# Mutating a nanobody against a HAD family phosphatase

The target was a HAD family phosphatase from Bacteroidota: MKYKAIFIDVDGTLLTDELIISSGTKEVLGKLNKQGILISIVTARPPGASLPYYNELGVTENPIICFNGALIMQNNMVLHEEVIGAMEIMQIINEVKNFNINISLYKHHDWYTNQIDYWIKQEVQITHAKVTKIDFDLLISSNFYANKLLLMGQPFEISNVETHLKNIGFDYLNIHKSKPTYLEIMNNSASKSRGIEGIIKVLDITADEIITIGDNFNDIDMFLLARTSIAMGNAPEEVKKYATIVTDNNNSDGIRKALNNLIKK

Starting nanobody, numbered sequentially rather than by an antibody scheme: QWQLVESGGGLVQAGGSLRLSCTASGFTFSNYPMGWYRQTAGNEREWVAFINTNGFTLYADSVKGRFTISRDNAKNTVYLQMNSLKPEDTAVYYCATQDTRNGKAKIYWGQGTPVTVSS

Here is the predicted structure of the unmutated complex.
Amino acid sequence: MKYKAIFIDVDGTLLTDELIISSGTKEVLGKLNKQGILISIVTARPPGASLPYYNELGVTENPIICFNGALIMQNNMVLHEEVIGAMEIMQIINEVKNFNINISLYKHHDWYTNQIDYWIKQEVQITHAKVTKIDFDLLISSNFYANKLLLMGQPFEISNVETHLKNIGFDYLNIHKSKPTYLEIMNNSASKSRGIEGIIKVLDITADEIITIGDNFNDIDMFLLARTSIAMGNAPEEVKKYATIVTDNNNSDGIRKALNNLIKK
Amino acid sequence: QWQLVESGGGLVQAGGSLRLSCTASGFTFSNYPMGWYRQTAGNEREWVAFINTNGFTLYADSVKGRFTISRDNAKNTVYLQMNSLKPEDTAVYYCATQDTRNGKAKIYWGQGTPVTVSS
Repeated sequence: MKYKAIFIDVDGTLLTDELIISSGTKEVLGKLNKQGILISIVTARPPGASLPYYNELGVTENPIICFNGALIMQNNMVLHEEVIGAMEIMQIINEVKNFNINISLYKHHDWYTNQIDYWIKQEVQITHAKVTKIDFDLLISSNFYANKLLLMGQPFEISNVETHLKNIGFDYLNIHKSKPTYLEIMNNSASKSRGIEGIIKVLDITADEIITIGDNFNDIDMFLLARTSIAMGNAPEEVKKYATIVTDNNNSDGIRKALNNLIKK
Repeated sequence: QWQLVESGGGLVQAGGSLRLSCTASGFTFSNYPMGWYRQTAGNEREWVAFINTNGFTLYADSVKGRFTISRDNAKNTVYLQMNSLKPEDTAVYYCATQDTRNGKAKIYWGQGTPVTVSS
């Protein structure tokens, strides 16, 4: 079997729990990259939080899939995006204004909010990303759009907001919790598998020629897309059932072990 | 080509009523939410009312209880019933919709219909 591309999730997959790429992972991915195999990240993260790892792997010219498929970039150019427009953003802001939550808008490399609070400060510490304060009253006049909205708050507030927004019914949006304190909103056409499909179609690569590697429920769609899929050992048992291979966890060189076995002579 | 055409504006005395209409063409009207906005000279457009594809409605605080948005999908038309009009409701009224499919983020506006409320 000859593989042409490997699509890898970041958190809990490419990275150890210490948020580093292990030397074993760098070595195996570097070797495969030199053999002409495309190494591509597929992540929920924004570009700014993912590109340093691209630099570390030496693959900065490869496409990157961010925001779970809502943004595909290469060489600082947007190849494809799924968006939430100003009308829907404004309606969401109006519907949630009486909840005690933070509202964040993500567009390409940029992260915007109207208020620097506990949630923003916590997210800055986690991601080291730069936030820009903006005036939400100007969204319509500037024809603003975002790849992702992030609502942050206490779990009770986030569950109530989720129920409220789902009862309204935003036909083109997917609204889901990524954590008890985080509610994520994206165009419902965005997914990891659709992002991958876009890249492989352009490159004339088939699903039989790719490997997908992940560790969580949002990776199941890309497992189902690829002929060969690898679940990390730290994945929930239900997620592992959808992968063709289960390997060791992200702290025990799971990527190196799985890829050495697949490619071993 | 997506088009929106407003009608029904005019001059009315304070306390009176008007019904605005916006007829859509060039897209599947029933698949898109519709909004009404208004603008006074030198100011940003201000949201007035919103109706989604399922009939759920929202209103700006300044018009709640006085204005009613509705839609007739068979006629490709959204309406704004404006009651108990005040001089501060004087503006050009626009209907709008938004296309976010295929990576686009474009707001489509009608030409506007002027409303003048005399004291």

All structures and binding outcomes described here were computed, and none was measured.

1. The first variant changed G to R at position 103 in the nanobody's CDR3, where the glycine had grazed target E81, E82 and V83. Predicted binding was greatly reduced, and the starting design remained the parent. The complex could not be modelled reliably. Perhaps the loop needed glycine's flexibility or small size beside this stretch of the target.

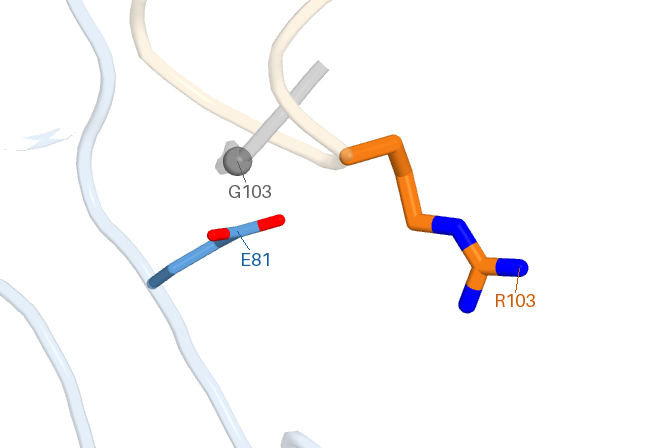
G to R at position 103 near target E81, with the old residue gray, the new one orange and the target blue. These views use one predicted model apiece and draw its polar contacts as dashes; the discussion ignores those that don't recur across predictions.

2. Three CDR3 mutations came together: Q to H at position 98, G to K at 103 and K to V at 104. Q98 had rested against target G85 and M87, hydrogen-bonding to the M87 backbone, while the other two made only glancing contact around target V83. The variant was predicted to bind far worse and was dropped. With no dependable pose, blame could not be assigned, though G103 had again been replaced.

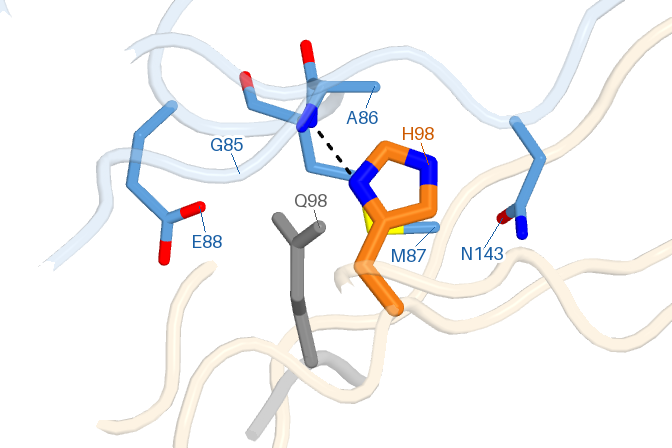
Q to H at position 98, beside target G85 through E88.

3. T to W at position 100 replaced a CDR3 threonine that lay against target V83. This variant was inferior to the parent by the score. Its placement was uncertain, but the indole may have fitted poorly where a small, polar side chain had sat.

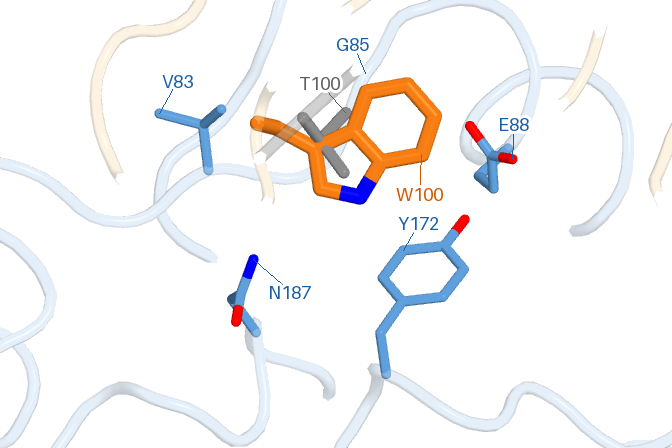
T to W at position 100, with target V83, Y172 and N187.

4. The same contact with target V83 was altered by T to L at position 100. Predicted binding fell sharply, so threonine stayed. Again no reliable pose emerged. Since leucine fared worse than the larger tryptophan, bulk alone seemed a poor explanation, and threonine's hydroxyl or beta branching may have mattered.

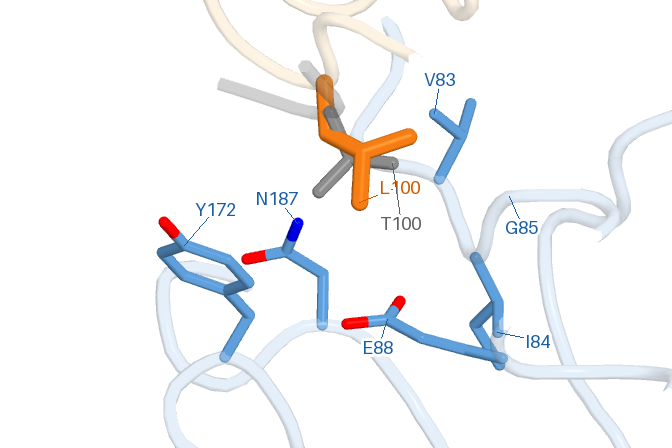
T to L at position 100, with target V83, I84 and N187.

5. In CDR2, F to Y at position 56 added a hydroxyl to a ring that leaned on target I168. The variant was predicted to bind far better and became the parent. The nanobody shifted, with Y56 lying against target Q91 and E95 and hydrogen-bonding to N94. Binder N52 traded its bond to the target G169 backbone for one to Q91, and binder P33 reached target M87. Tyrosine probably suited this polar helix face by offering both a ring and a hydrogen-bonding group.

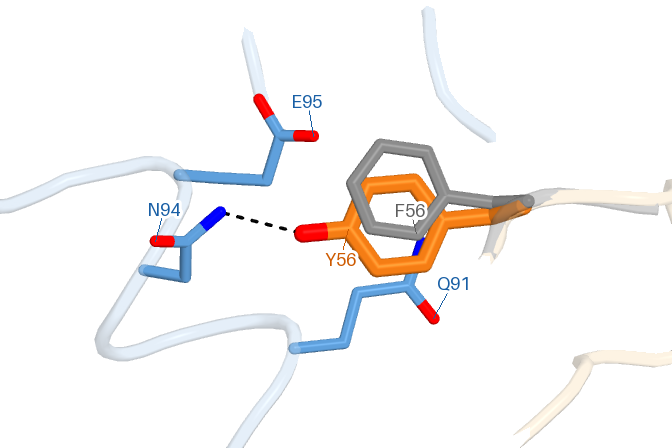
F to Y at position 56, with the old binder laid onto the new pose beside target Q91, N94 and E95.

6. This variant combined F to N at position 50, N to H at 52 and R to N at 101. F50 had covered target M87 and Q91, N52 had bonded to target Q91, and R101 had touched target Y172. It was far inferior by the score and was discarded. No trustworthy complex was obtained, and losing the aromatic ring over M87 was only one plausible cause.

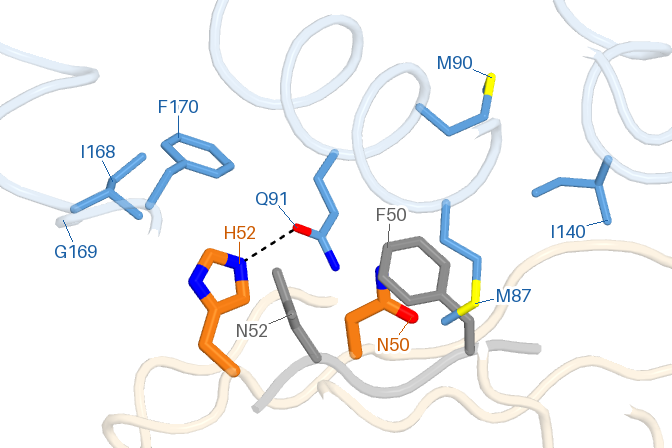
N to H at position 52 and F to N at 50, near target M87, M90 and Q91.

7. L to S at position 58 shortened a CDR2 side chain that sat against target M90 and N94. Predicted binding was greatly improved, and this became the parent. In another shifted pose, S58 hydrogen-bonded to target Q91 and E95, while framework residues Y37, E44 and W47 met target M87, L138 and N94, respectively. A small hydroxyl-bearing residue likely satisfied the helix's polar groups and let the framework settle against the target.

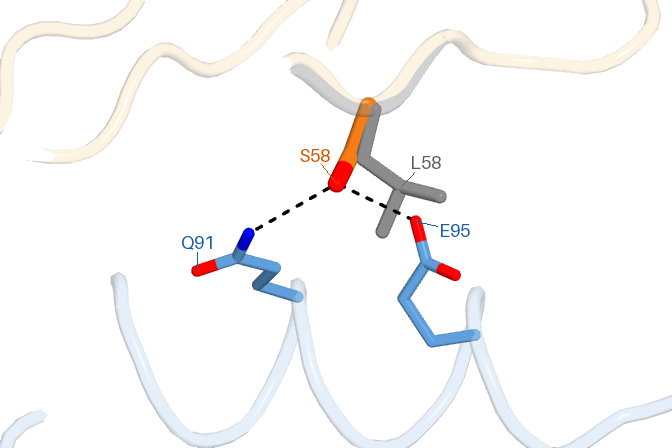
L to S at position 58, with the old binder superposed on the new pose near target Q91 and E95.

8. S to T at position 58 added a methyl group to the residue bonding with target Q91 and E95. Predicted binding was essentially unchanged, and serine was retained. Threonine kept both bonds and also pressed against target Q91, N94 and E95, while binder E44 left target L138. The shared hydroxyl appeared to be what counted.

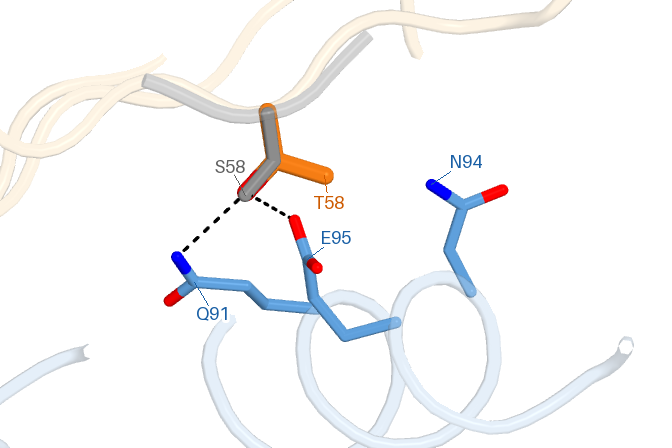
S to T at position 58, facing target Q91, N94 and E95.

9. S to T at position 58 returned, with T to V at 97 and R to W at 101. In the parent, S58 bonded to target Q91 and E95, T97 only brushed target M87, and R101 no longer had a consistent partner. The variant was about level by the score and was not adopted. T58 behaved as before, and binder G103 gained a backbone-to-backbone hydrogen bond with target E81. V97 and W101 stayed peripheral, which probably explained why their hydrophobic surface brought no evident gain.

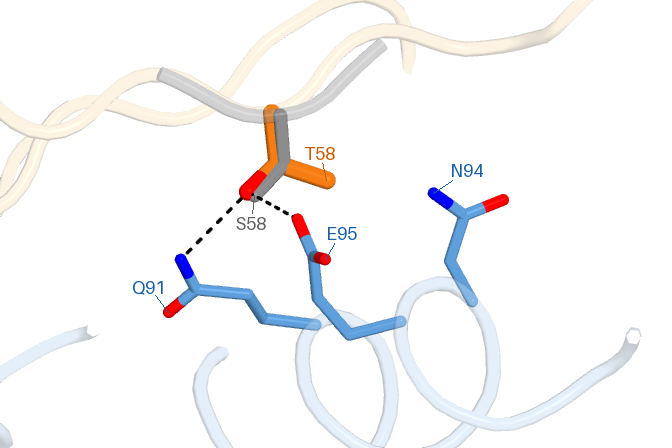
The variant's S to T at position 58, with target Q91, N94 and E95.

10. Y to R at position 56 replaced the tyrosine that now hydrogen-bonded to target E95 and lay against E95 and I168. The variant was predicted to bind much worse, so tyrosine stayed. Arginine still touched I168 but bonded to the target N167 backbone instead of pairing with E95. Binder N52 and Q98 lost hydrogen bonds and T100 came off target V83, suggesting that the tyrosine helped seat the wider interface.

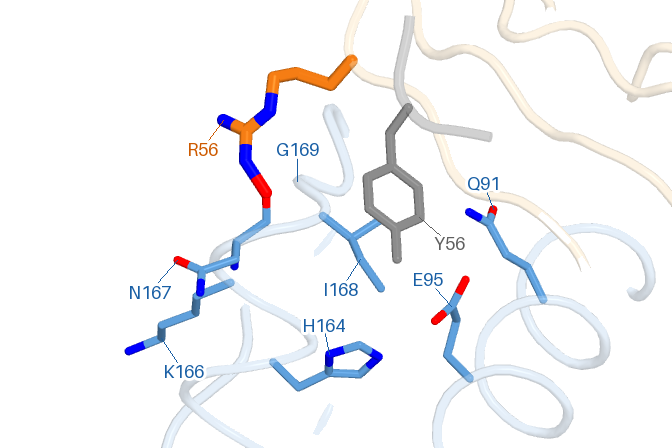
Y to R at position 56, among target E95, N167 and I168.

11. Next came S to K at position 58, G to H at 103 and K to V at 104. The serine had bonded to target Q91 and E95, and the CDR3 pair had skimmed the surface around target V83. Predicted binding was severely reduced, and the parent stood. The nanobody could not be placed with confidence. Losing either the hydroxyl or the glycine might have been enough.

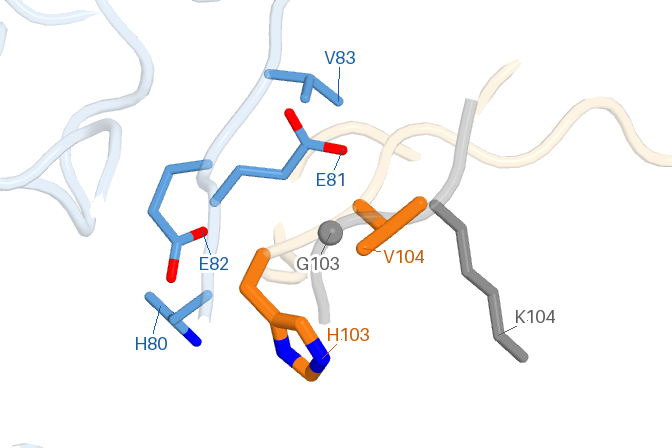
G to H at position 103 and K to V at 104, along target H80 through V83.

12. N to R at position 52 lengthened a CDR2 residue that hydrogen-bonded to target Q91. The variant was predicted to bind about as well as the parent and was not kept. Arginine preserved that bond, formed a salt bridge with target E88 and reached I168 and F170. Losses elsewhere may have cancelled the gain, including binder N31's bond to target Y172 and binder Y37's contact with target I140.

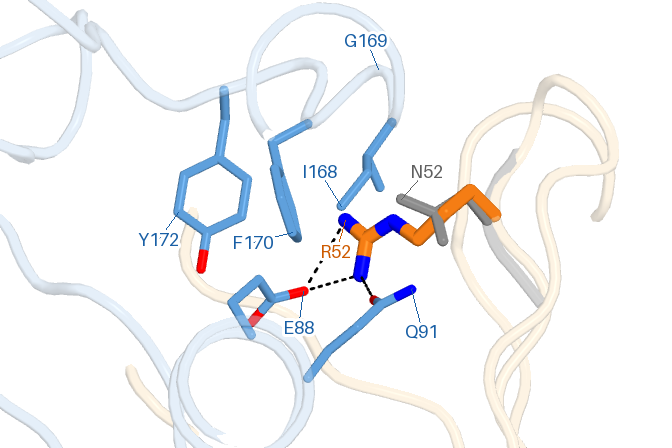
N to R at position 52, with target E88, Q91, I168 and F170.

13. S to L at position 58 was joined by Q to E at 98 and A to S at 105. S58 had bonded to target Q91 and E95, Q98 to the backbone of target A86 and M87, and A105, through its own backbone, to target N143. The combination was inferior by the score and was set aside. L58 touched the helix without hydrogen bonds, S105 lost the N143 bond, and E98 kept its backbone bonds but approached the like-charged target E88. Any of these could have hurt, though variant 7 pointed to the leucine.

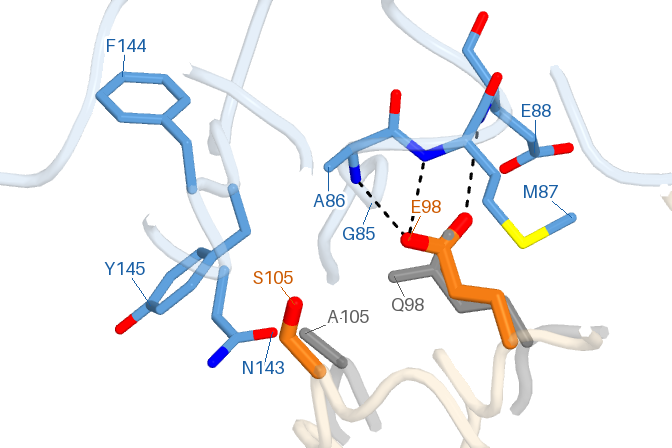
Q to E at position 98 and A to S at 105, near target E88, N143 and Y145.

14. Q to E at position 98 recurred, with R to S at 101 and A to G at 105. Q98 had held the backbone of target A86 and M87, R101 had no lasting contact, and A105 had met target N143 and Y145. Predicted binding hardly moved, and the parent was retained. E98 kept the backbone bonds, S101 stayed free, and G105 held N143 but left Y145, which binder K104 now touched. Glutamate therefore seemed tolerable at 98.

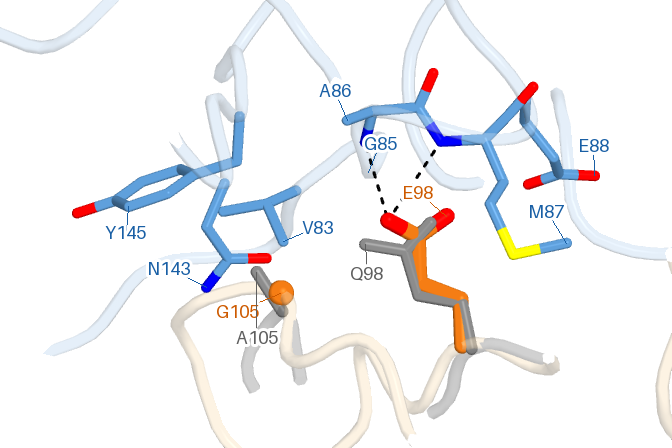
Q to E at position 98 and A to G at 105, near target A86, M87, N143 and Y145.

15. I to Q at position 107 put an amide in place of a CDR3 side chain resting on target M87 and N143. By the score, the variant roughly matched the parent, which stayed. Q107 kept only the N143 contact, but new contacts, such as binder F50 with target M90 and binder Q98 with target E88, may have compensated.

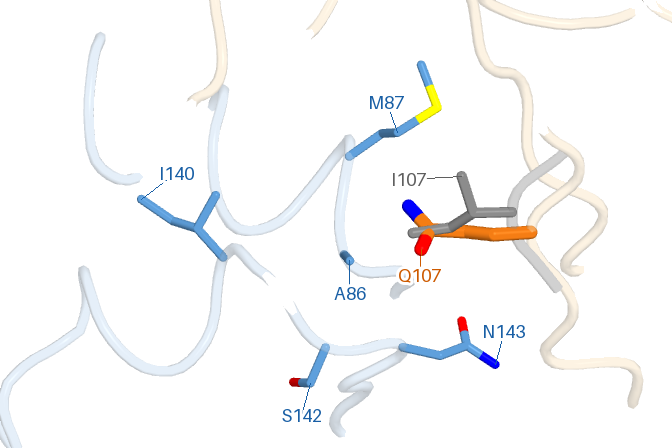
I to Q at position 107, with target M87, I140 and N143.

16. P to M at position 33 came with F to Y at 50 and Q to E at 98. P33, in CDR1, had no stable contact in the parent, F50 covered target M87 and Q91, and Q98 bonded to the backbone of target A86 and M87. Predicted binding was improved, and all three were kept. M33 reached target M87, E88 and Q91, Y50 added contact with target M90 and a hydrogen bond to the M87 backbone, and E98 preserved glutamine's bonds. Fuller enclosure of M87 probably outweighed the contacts that binder A105 and I107 lost with target N143, although no mutation was tested alone.

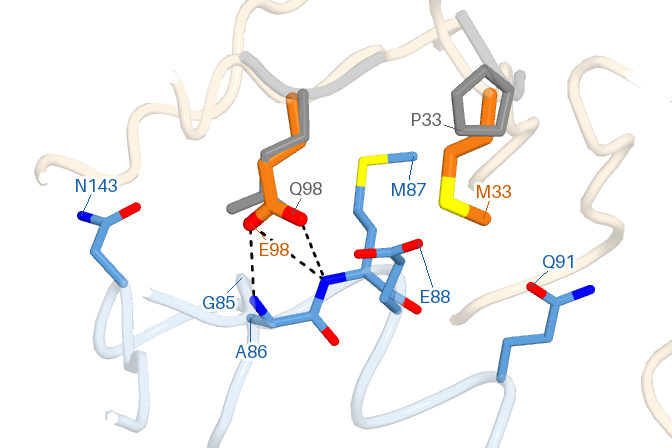
Q to E at position 98 and P to M at 33, around target A86, M87, E88 and Q91.

Variant 16 was the best design, predicted to bind far better than the start through a confidently modelled interface. It carried M33, Y50, Y56, S58 and E98.

Final sequence: QWQLVESGGGLVQAGGSLRLSCTASGFTFSNYMMGWYRQTAGNEREWVAYINTNGYTSYADSVKGRFTISRDNAKNTVYLQMNSLKPEDTAVYYCATEDTRNGKAKIYWGQGTPVTVSS

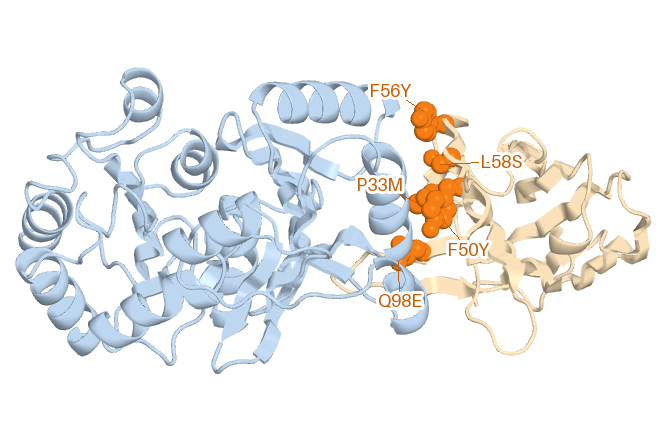
The final complex, with the target pale blue, the binder pale orange and side chains that differ from the start as orange spheres.

Against this target, the predictions favored hydroxyl groups facing the polar helix surface of Q91, N94 and E95. The clearest gains came from tyrosine at binder position 56 and serine at 58, where threonine served about equally. Around target M87, they favored methionine at 33 and tyrosine at 50 for packing, together with glutamate at 98, which bonded to the target backbone much as glutamine had. Binder Y37 and W109 against target I140, and binder D61 paired with target K97, extended the modelled interface but were never varied.

The predictions disfavored arginine at binder position 56, leucine at 58, and leucine or tryptophan in place of T100. They also favored keeping G103, since every variant that replaced it fared far worse. Extra contacts, even a salt bridge, did not necessarily improve predicted binding when others were lost in exchange.